Designing a minibinder against human BTBD19

Target, BTB/POZ domain-containing protein 19 (BTBD19): MEPLGLVVHGKAEPFSAALRSLVNNPRYSDVCFVVGQERQEVFAHRCLLACRCNFFQRLLGTEPGPGVPSPVVLSTVPTEAFLAVLEFLYTNSVKLYRHSVLEVLTAAVEYGLEELRELCLQFVVKVLDVDLVCEALQVAVTFGLGQLQERCVAFIEAHSQEALRTRGFLELSAAALLPLLRSDKLCVDEAELVRAARSWARVGAAVLERPVAEVAAPVVKELRLALLAPAELSALEEQNRQEPLIPVEQIVEAWKCHALRRGDEARGAPCRRRRGTLPREHHRFLDLSFK

Starting binder: SKIVFIRIWAWFHSPERIIRYAWEDAREYAEEGYEVWIFIYGGTEEELRRIFEALKELLEKAGLKVRIEIKDGTIWIEARE

Predicted starting complex, target first:
Amino acid sequence: MEPLGLVVHGKAEPFSAALRSLVNNPRYSDVCFVVGQERQEVFAHRCLLACRCNFFQRLLGTEPGPGVPSPVVLSTVPTEAFLAVLEFLYTNSVKLYRHSVLEVLTAAVEYGLEELRELCLQFVVKVLDVDLVCEALQVAVTFGLGQLQERCVAFIEAHSQEALRTRGFLELSAAALLPLLRSDKLCVDEAELVRAARSWARVGAAVLERPVAEVAAPVVKELRLALLAPAELSALEEQNRQEPLIPVEQIVEAWKCHALRRGDEARGAPCRRRRGTLPREHHRFLDLSFK
Amino acid sequence: SKIVFIRIWAWFHSPERIIRYAWEDAREYAEEGYEVWIFIYGGTEEELRRIFEALKELLEKAGLKVRIEIKDGTIWIEARE
């Protein structure tokens, strides 16, 4: 018969603080990372990394070489985000900040740290605002984080005009922009949305070194040109001649919608007014189709 | 052992620039004895396929020992001498 034992616990904070003191500490370290574009050296301890993270277990192998530690270069993760990952691995806790949480989330996904990923997702949702939401949407689309994507889209739908004016909006991939343009709940006048899409495509054209029309091609059919006033369509045709954005066929279909008074027969997504937008006089024929 | 991890966001660069950056980094680090791991995220499926095919051809012509995959919207490259 084995003796009865009792599990007893020391105080958690002094234990965590002792381990936290080893983060980026050369004392007892046996691996050095070179991190980020600034190439900052970060010292670490193989045993803590390998036992807490299969990615680092594979990366570091089972034995350090004798003598000088071999560097491991992590060229694009910001140092702050990498230090947060180390803190979590060492102490099972980490302080998250709005300015760095998306990079910590990215690292958690890359390193296969499922618990840290979920903690970062919860934090992102809590701190979501107009200036963060588009970058969060891009991360969600990039890594297939469906719950975060839905929360970001809902936030943008509630703050549409503000969100479209952010730098984060201009930097979205086409894949991240599509869910927004498909949304009936996007509370932006369609003429404004066409202007936002052109601004987005111009930034993409400069970055990708491609014509504006080529950048815009994956997304432009989600623009609901039938909702534009005839004067706005005419202005769009002139702009399109000087800087092509939208295929001529799509503009022609919008003119046909107006000319043929297709309210009852043109009930597809391209004619449907976005919810929360003010009706305009030329929408009267389109609104008849809701009956 | 020496390892370098390189992350590239595909929607921030033209495919031609991505191919050049990835190729130059892989060659330079491999010549210094590094095992090179490059992760390229985002971009359209067509753009990623173009990048994948071009990098595979360049790295193989250079005589590097290469494993390259496209998976879940990501290109993953492992290269060494």

At the site, the binder's first strand pairs with a target strand through backbone hydrogen bonds to target V73 and S75. Nearby target helices offer hydrophobic side chains (F55, L59, F143) and acidic ones (E103, E110), and the site extends to target E171 and E209. All structures and binding outcomes here are computed, with nothing measured experimentally.

Each trial makes swaps in the reference, the best design so far. Residues belong to the binder unless marked as the target's.

1. Hypothetically, would V4F, F5E and G42Y make binding worse or better? Prediction: Far worse, so the starting design remains the reference. Before the swaps, V4 rests against target V73, F5 against target F55 and L74, and G42 grazes target T142. The variant cannot be placed reliably, so its contacts are unknown. A charged E5 may suit that hydrophobic patch poorly, but either new aromatic ring could also interfere.

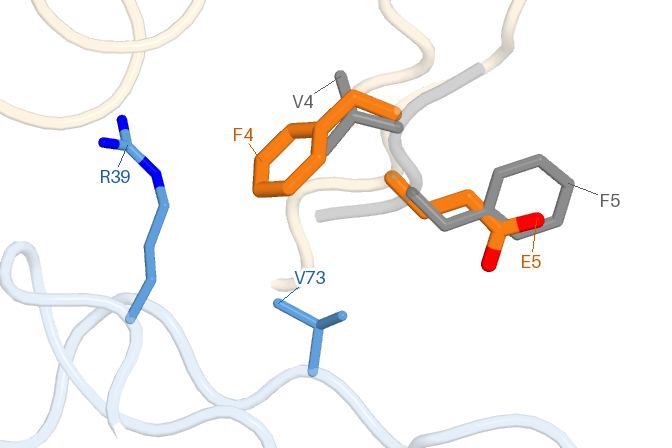
F5E and V4F near target R39 and V73, with the old binder laid onto the new pose, old side chains gray, new ones orange and target residues blue. These views use one predicted model apiece and draw its polar contacts as dashes; a bond that most other predictions lack is treated as absent in the text.

2. In which direction do F12Y, D25E and T74R push binding? Prediction: Upward, and this becomes the reference. On the fourth strand, R74 gains a hydrogen bond to the backbone of target F143, plausibly through its longer reach. Loop residue 12 trades packing against target E171 for light contact with target E171, V207 and L208, while helix position 25 stays off the interface. No swap can be credited alone.

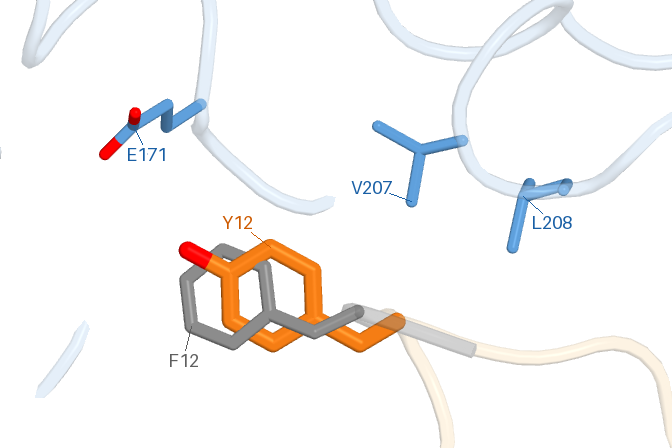
F12Y beside target E171, V207 and L208.

3. Up, down or flat: how do Y12L, W23L and R74T affect binding? Prediction: Up, by a large margin, and all three are carried forward. L12 brushes the same target residues as Y12, position 23 in the first helix has no lasting contact, and T74 gives up the backbone hydrogen bond. W9 also loses its packing against target T142. These contacts do not explain the gain.

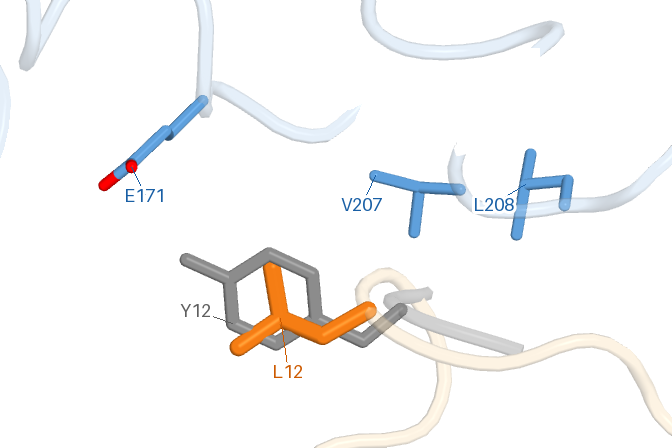
Y12L beside target E171, V207 and L208.

4. Are L12R, H13W and L23W likely to strengthen binding? Prediction: No, they are probably neutral, and the reference stays. R12 keeps the loop's light contacts, W13 grazes only target L208 where histidine also reached target V207, and W23 stays off the interface. The salt bridge from R17 to target E209 disappears, while W9 regains target T142 and F5 shifts from target E110 to L59. Gains and losses may cancel.

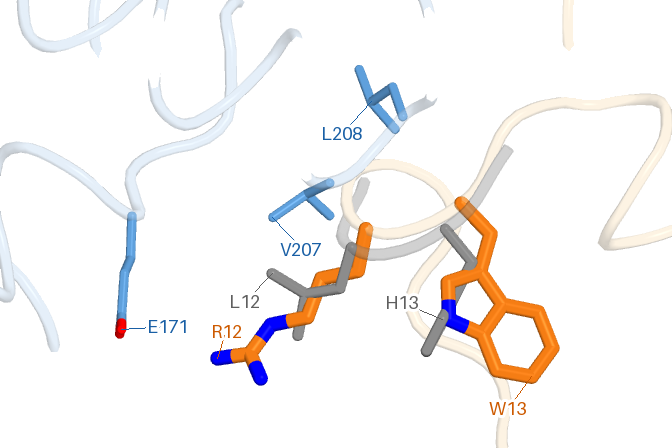
L12R and H13W with target E171, V207 and L208.

5. How do A10L, L12R and L23W alter the interaction with the target? Prediction: They leave it about the same and are not kept. L10 just reaches target L208, R12 skims target V207 and L208 but no longer E171, and W23 makes no lasting contact. Such glancing contacts probably bury too little surface to reward larger side chains.

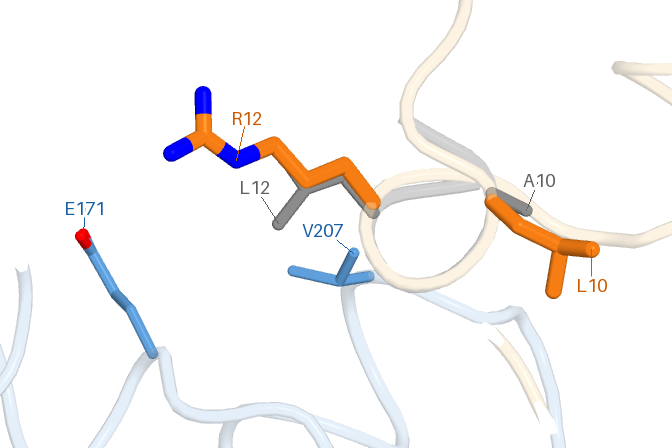
L12R and A10L with target E171 and V207.

6. Can the variant with I3V, R7K and R17N out-bind the reference? Prediction: No, it falls far short and is dropped. V3 preserves the strand pairing and the contact with target L59. On the same strand, R7 bridges target E103 and E110, whereas K7 bridges only the latter. In the first helix, neutral N17 loses the salt bridge to target E209, and elsewhere E78 loses its bridge to target R58. Losing several charge pairs together may explain the fall.

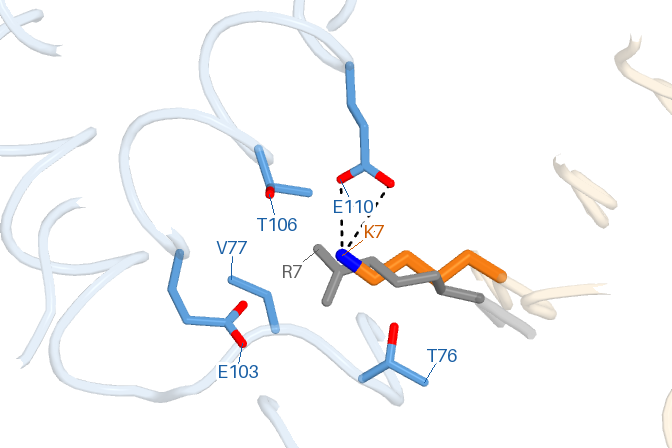
R7K among target T76, V77, E103, T106 and E110.

7. Would L12R, L23W, T74Y and W76E make this binder worse or better at binding? Prediction: Slightly better, and all four enter the reference. R12 now grazes only target V207, and W23 and Y74 make no lasting contact. E76, on the fourth strand, comes just within reach of the oppositely charged target R58. Yet salt bridges from R7 to target E103 and from E78 to target R58 vanish, so the contacts leave this small gain unexplained.

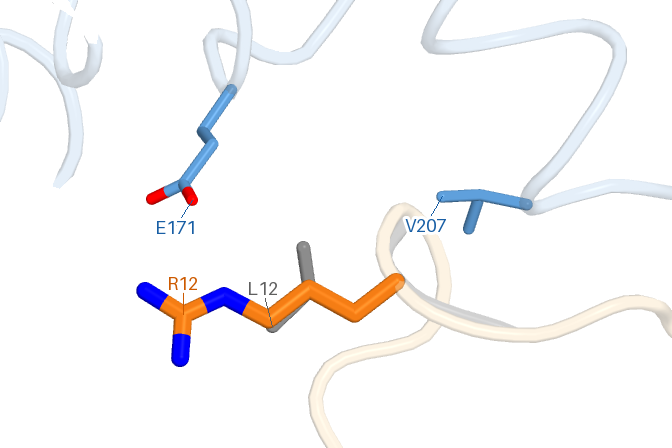
L12R near target E171 and V207.

8. Which way do K2L, I3V, I6T, R12L and W37S push binding? Prediction: Downward, so none is kept. L2 still lies against target P71, L12 remains peripheral, and T6 adds a hydrogen bond to target S75. However, V3 loses packing against target V72 and a backbone bond to target P71, while small S37 on the second strand loses tryptophan's contact with target R58. Reduced packing may outweigh the new polar contacts.

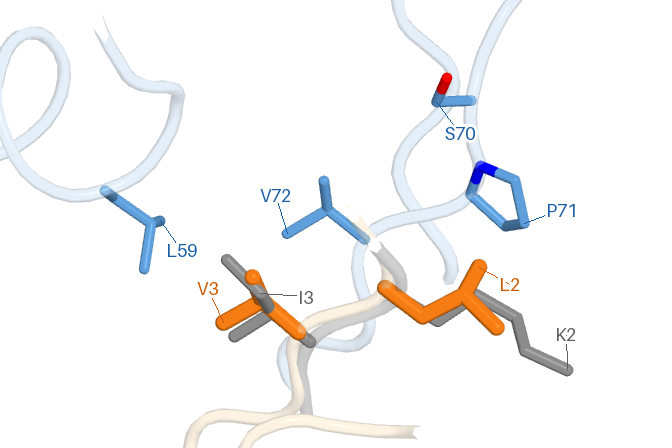
I3V and K2L with target L59, S70, P71 and V72.

9. Is binding up, down or flat with I3W, R7N, A10M and S14R? Prediction: Far down, and the reference holds. The binder adopts a different pose. W3 leaves the strand pairing for target P64, G65 and P69, and N7 has a hydrogen bond to target E110 in place of a salt bridge. M10 grazes target Q138 and T142, while R14 reaches target E171, W200 and V203. Tryptophan may be too bulky for the original site at position 3, though any of the swaps could drive the shift.

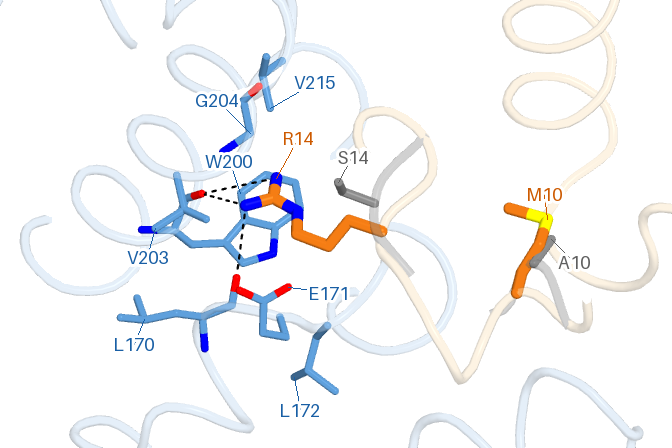
S14R and A10M near target L170, E171, W200 and V203, with the old binder laid onto the new pose.

10. Are R17K, Y74T and E76D likely to strengthen binding? Prediction: No, they probably weaken it and are discarded. K17 keeps the positive charge but loses the salt bridge to target E209. Position 74 stays out of contact, and D76 forms hydrogen bonds to the backbone of target F143 and G144. R50 also comes close to target R210, a like charge. The lost bridge may contribute, although it also disappears in trial 4 without a net cost.

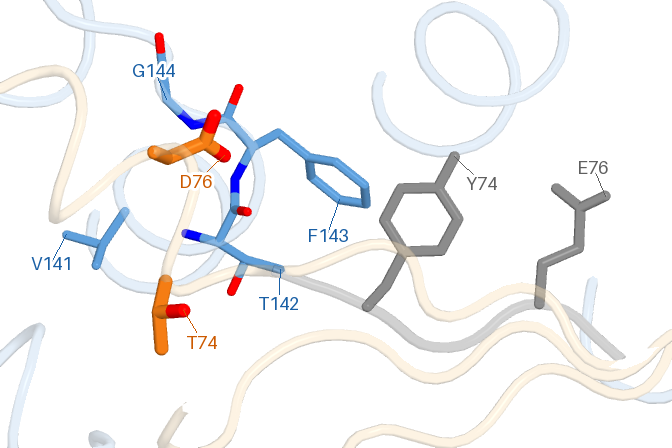
E76D and Y74T near target V141, T142, F143 and G144, with the old binder laid onto the new pose.

11. How do E35R, E47M, K65E, Y74T and E76W alter the interaction? Prediction: It is enhanced, and this variant becomes the reference. On the second helix, M47 gives up a salt bridge to target R210. Meanwhile P15 settles against that arginine, S14 gains a hydrogen bond to target E209, and R7 regains target E103. R35 brushes target L59, and residues 65, 74 and 76 have no lasting contact. The benefit may be indirect, through better seating of unchanged residues.

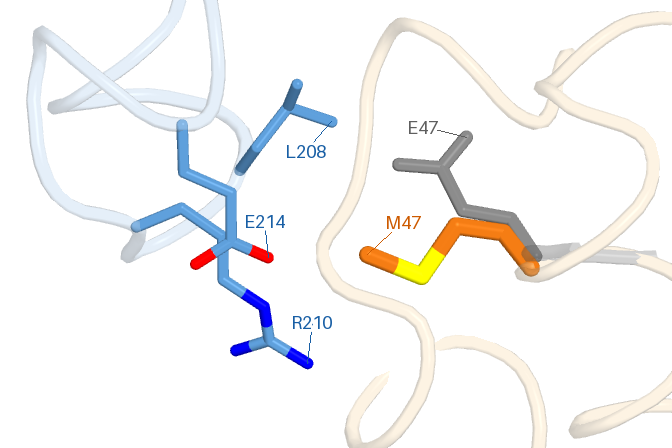
E47M with target L208, R210 and E214.

12. Can the variant with F39R and I68V out-bind the reference? Prediction: No, it ties, and the reference stays. On the second strand, R39 lightly touches target F55 and E110, where phenylalanine had no lasting contact, but it forms no salt bridge. Position 68, on the third strand, stays off the interface. The added contacts seem too slight to matter.

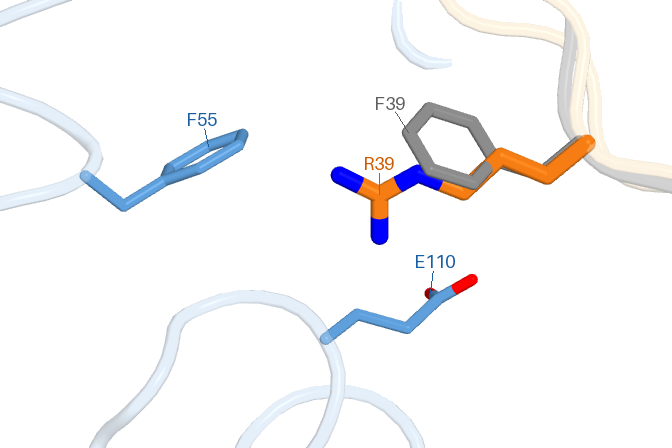
F39R beside target F55 and E110.

13. Hypothetically, would K2T, R20A and R35E make binding worse or better? Prediction: Neither, and they are not kept. T2 lies against target S70 and V72 instead of P71, position 20 has no contact to lose, and E35 gives up only a light touch on target L59. W37 gains packing against target F55 and R58. These peripheral positions appear tolerant.

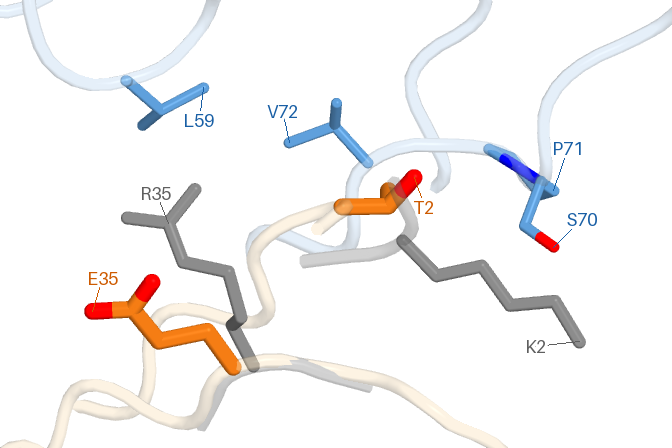
K2T and R35E with target L59, S70, P71 and V72.

14. In which direction do I3L and F5S push binding? Prediction: It stays about level, and the reference is unchanged. L3 still meets target L59, though it loses the backbone bond to target P71. S5 loses the ring's packing against target F55, L74 and E110 but keeps the backbone bonds to target V73 and S75. W37 gains contact with target F55 and may compensate. The ring thus seems dispensable here, suggesting that its loss alone does not explain trial 1.

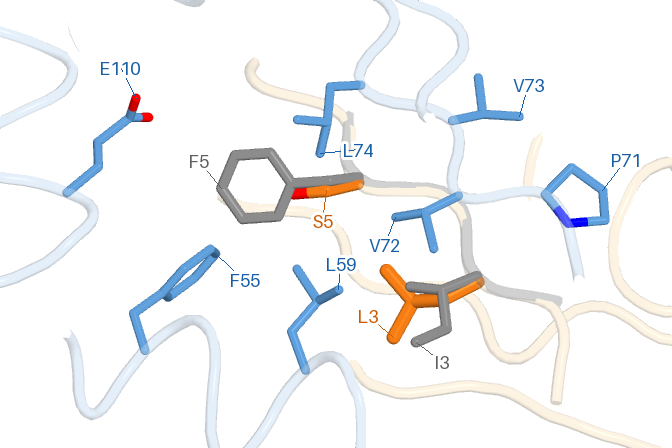
F5S and I3L among target F55, L59, V73, L74 and E110.

15. Up, down or flat: how do E65K and I68V affect binding? Prediction: Down, so neither is kept. Both positions lie on the third strand, without lasting target contact before or after. Elsewhere, P15 loses its packing against target R210, and Y41 against target T142. Because I68V is also part of the tie in trial 12, the charge reversal is the likelier cause, but any effect would be indirect.

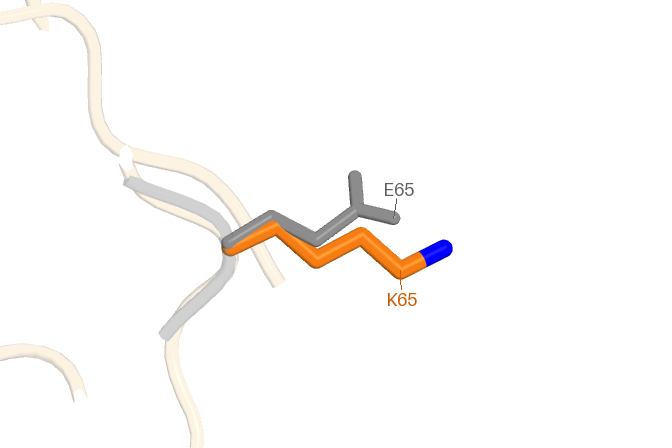
E65K, with no target residue close enough to be drawn.

16. Is R12K likely to strengthen binding? Prediction: No, it is probably neutral, and R12 stays. In the reference, R12 forms a salt bridge with target E171, whereas K12 only skims target V207. W11 also loses its packing against target T142. This lone swap suggests that the bridge adds little, perhaps because water competes for charges at the interface rim.

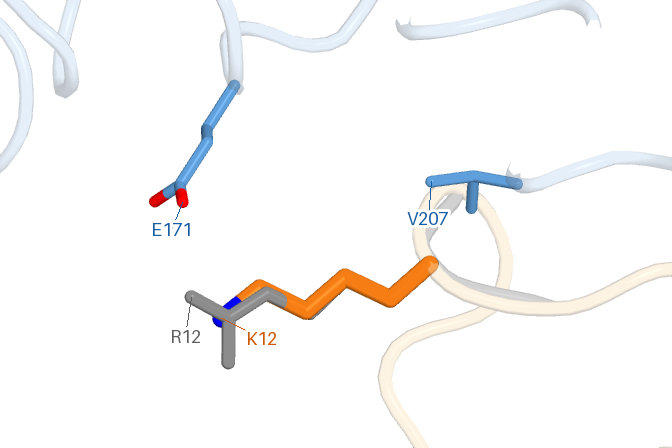
R12K near target E171 and V207.

The best design overall comes from trial 11 and is predicted to bind far better than the start, with a confidently modelled interface. Its net swaps are F12R, D25E, E35R, E47M and K65E.

Final binder: SKIVFIRIWAWRHSPERIIRYAWEEAREYAEEGYRVWIFIYGGTEEMLRRIFEALKELLEKAGLEVRIEIKDGTIWIEARE

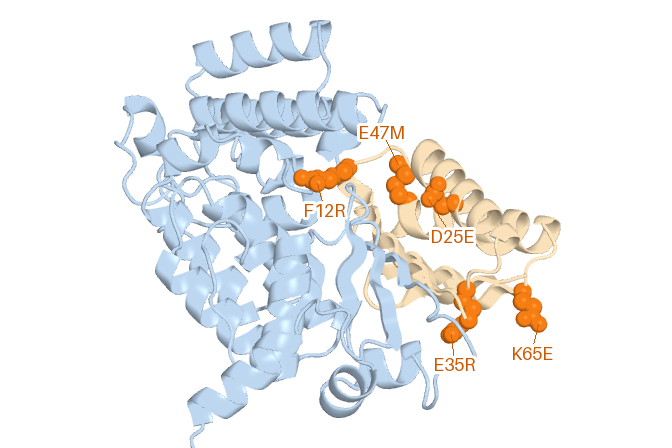
The final complex, with the target pale blue, the binder pale orange and side chains that differ from the start as orange spheres.

For this target, the predictions favor a first strand whose backbone pairs with target V73 and S75. Position 3 suits isoleucine or leucine against target L59, and position 5 accepts phenylalanine or serine with that pairing intact. They favor arginine at position 7, facing target E103 and E110. Aromatic W9, W11 and Y41 cover the surface around target T142 and F143, although no trial tests their replacement. At the far end, polar S14 and positive R17 engage target E209, while P15 and negative E16 meet target R210.

Position 12 tolerates varied side chains, and positions away from the interface, such as 65, may still matter. The predictions disfavor combinations that put glutamate at position 5, put valine or tryptophan at 3, replace R7 or R17, or shrink W37. Each of those swaps comes with others, so the cautions apply most firmly to the combinations.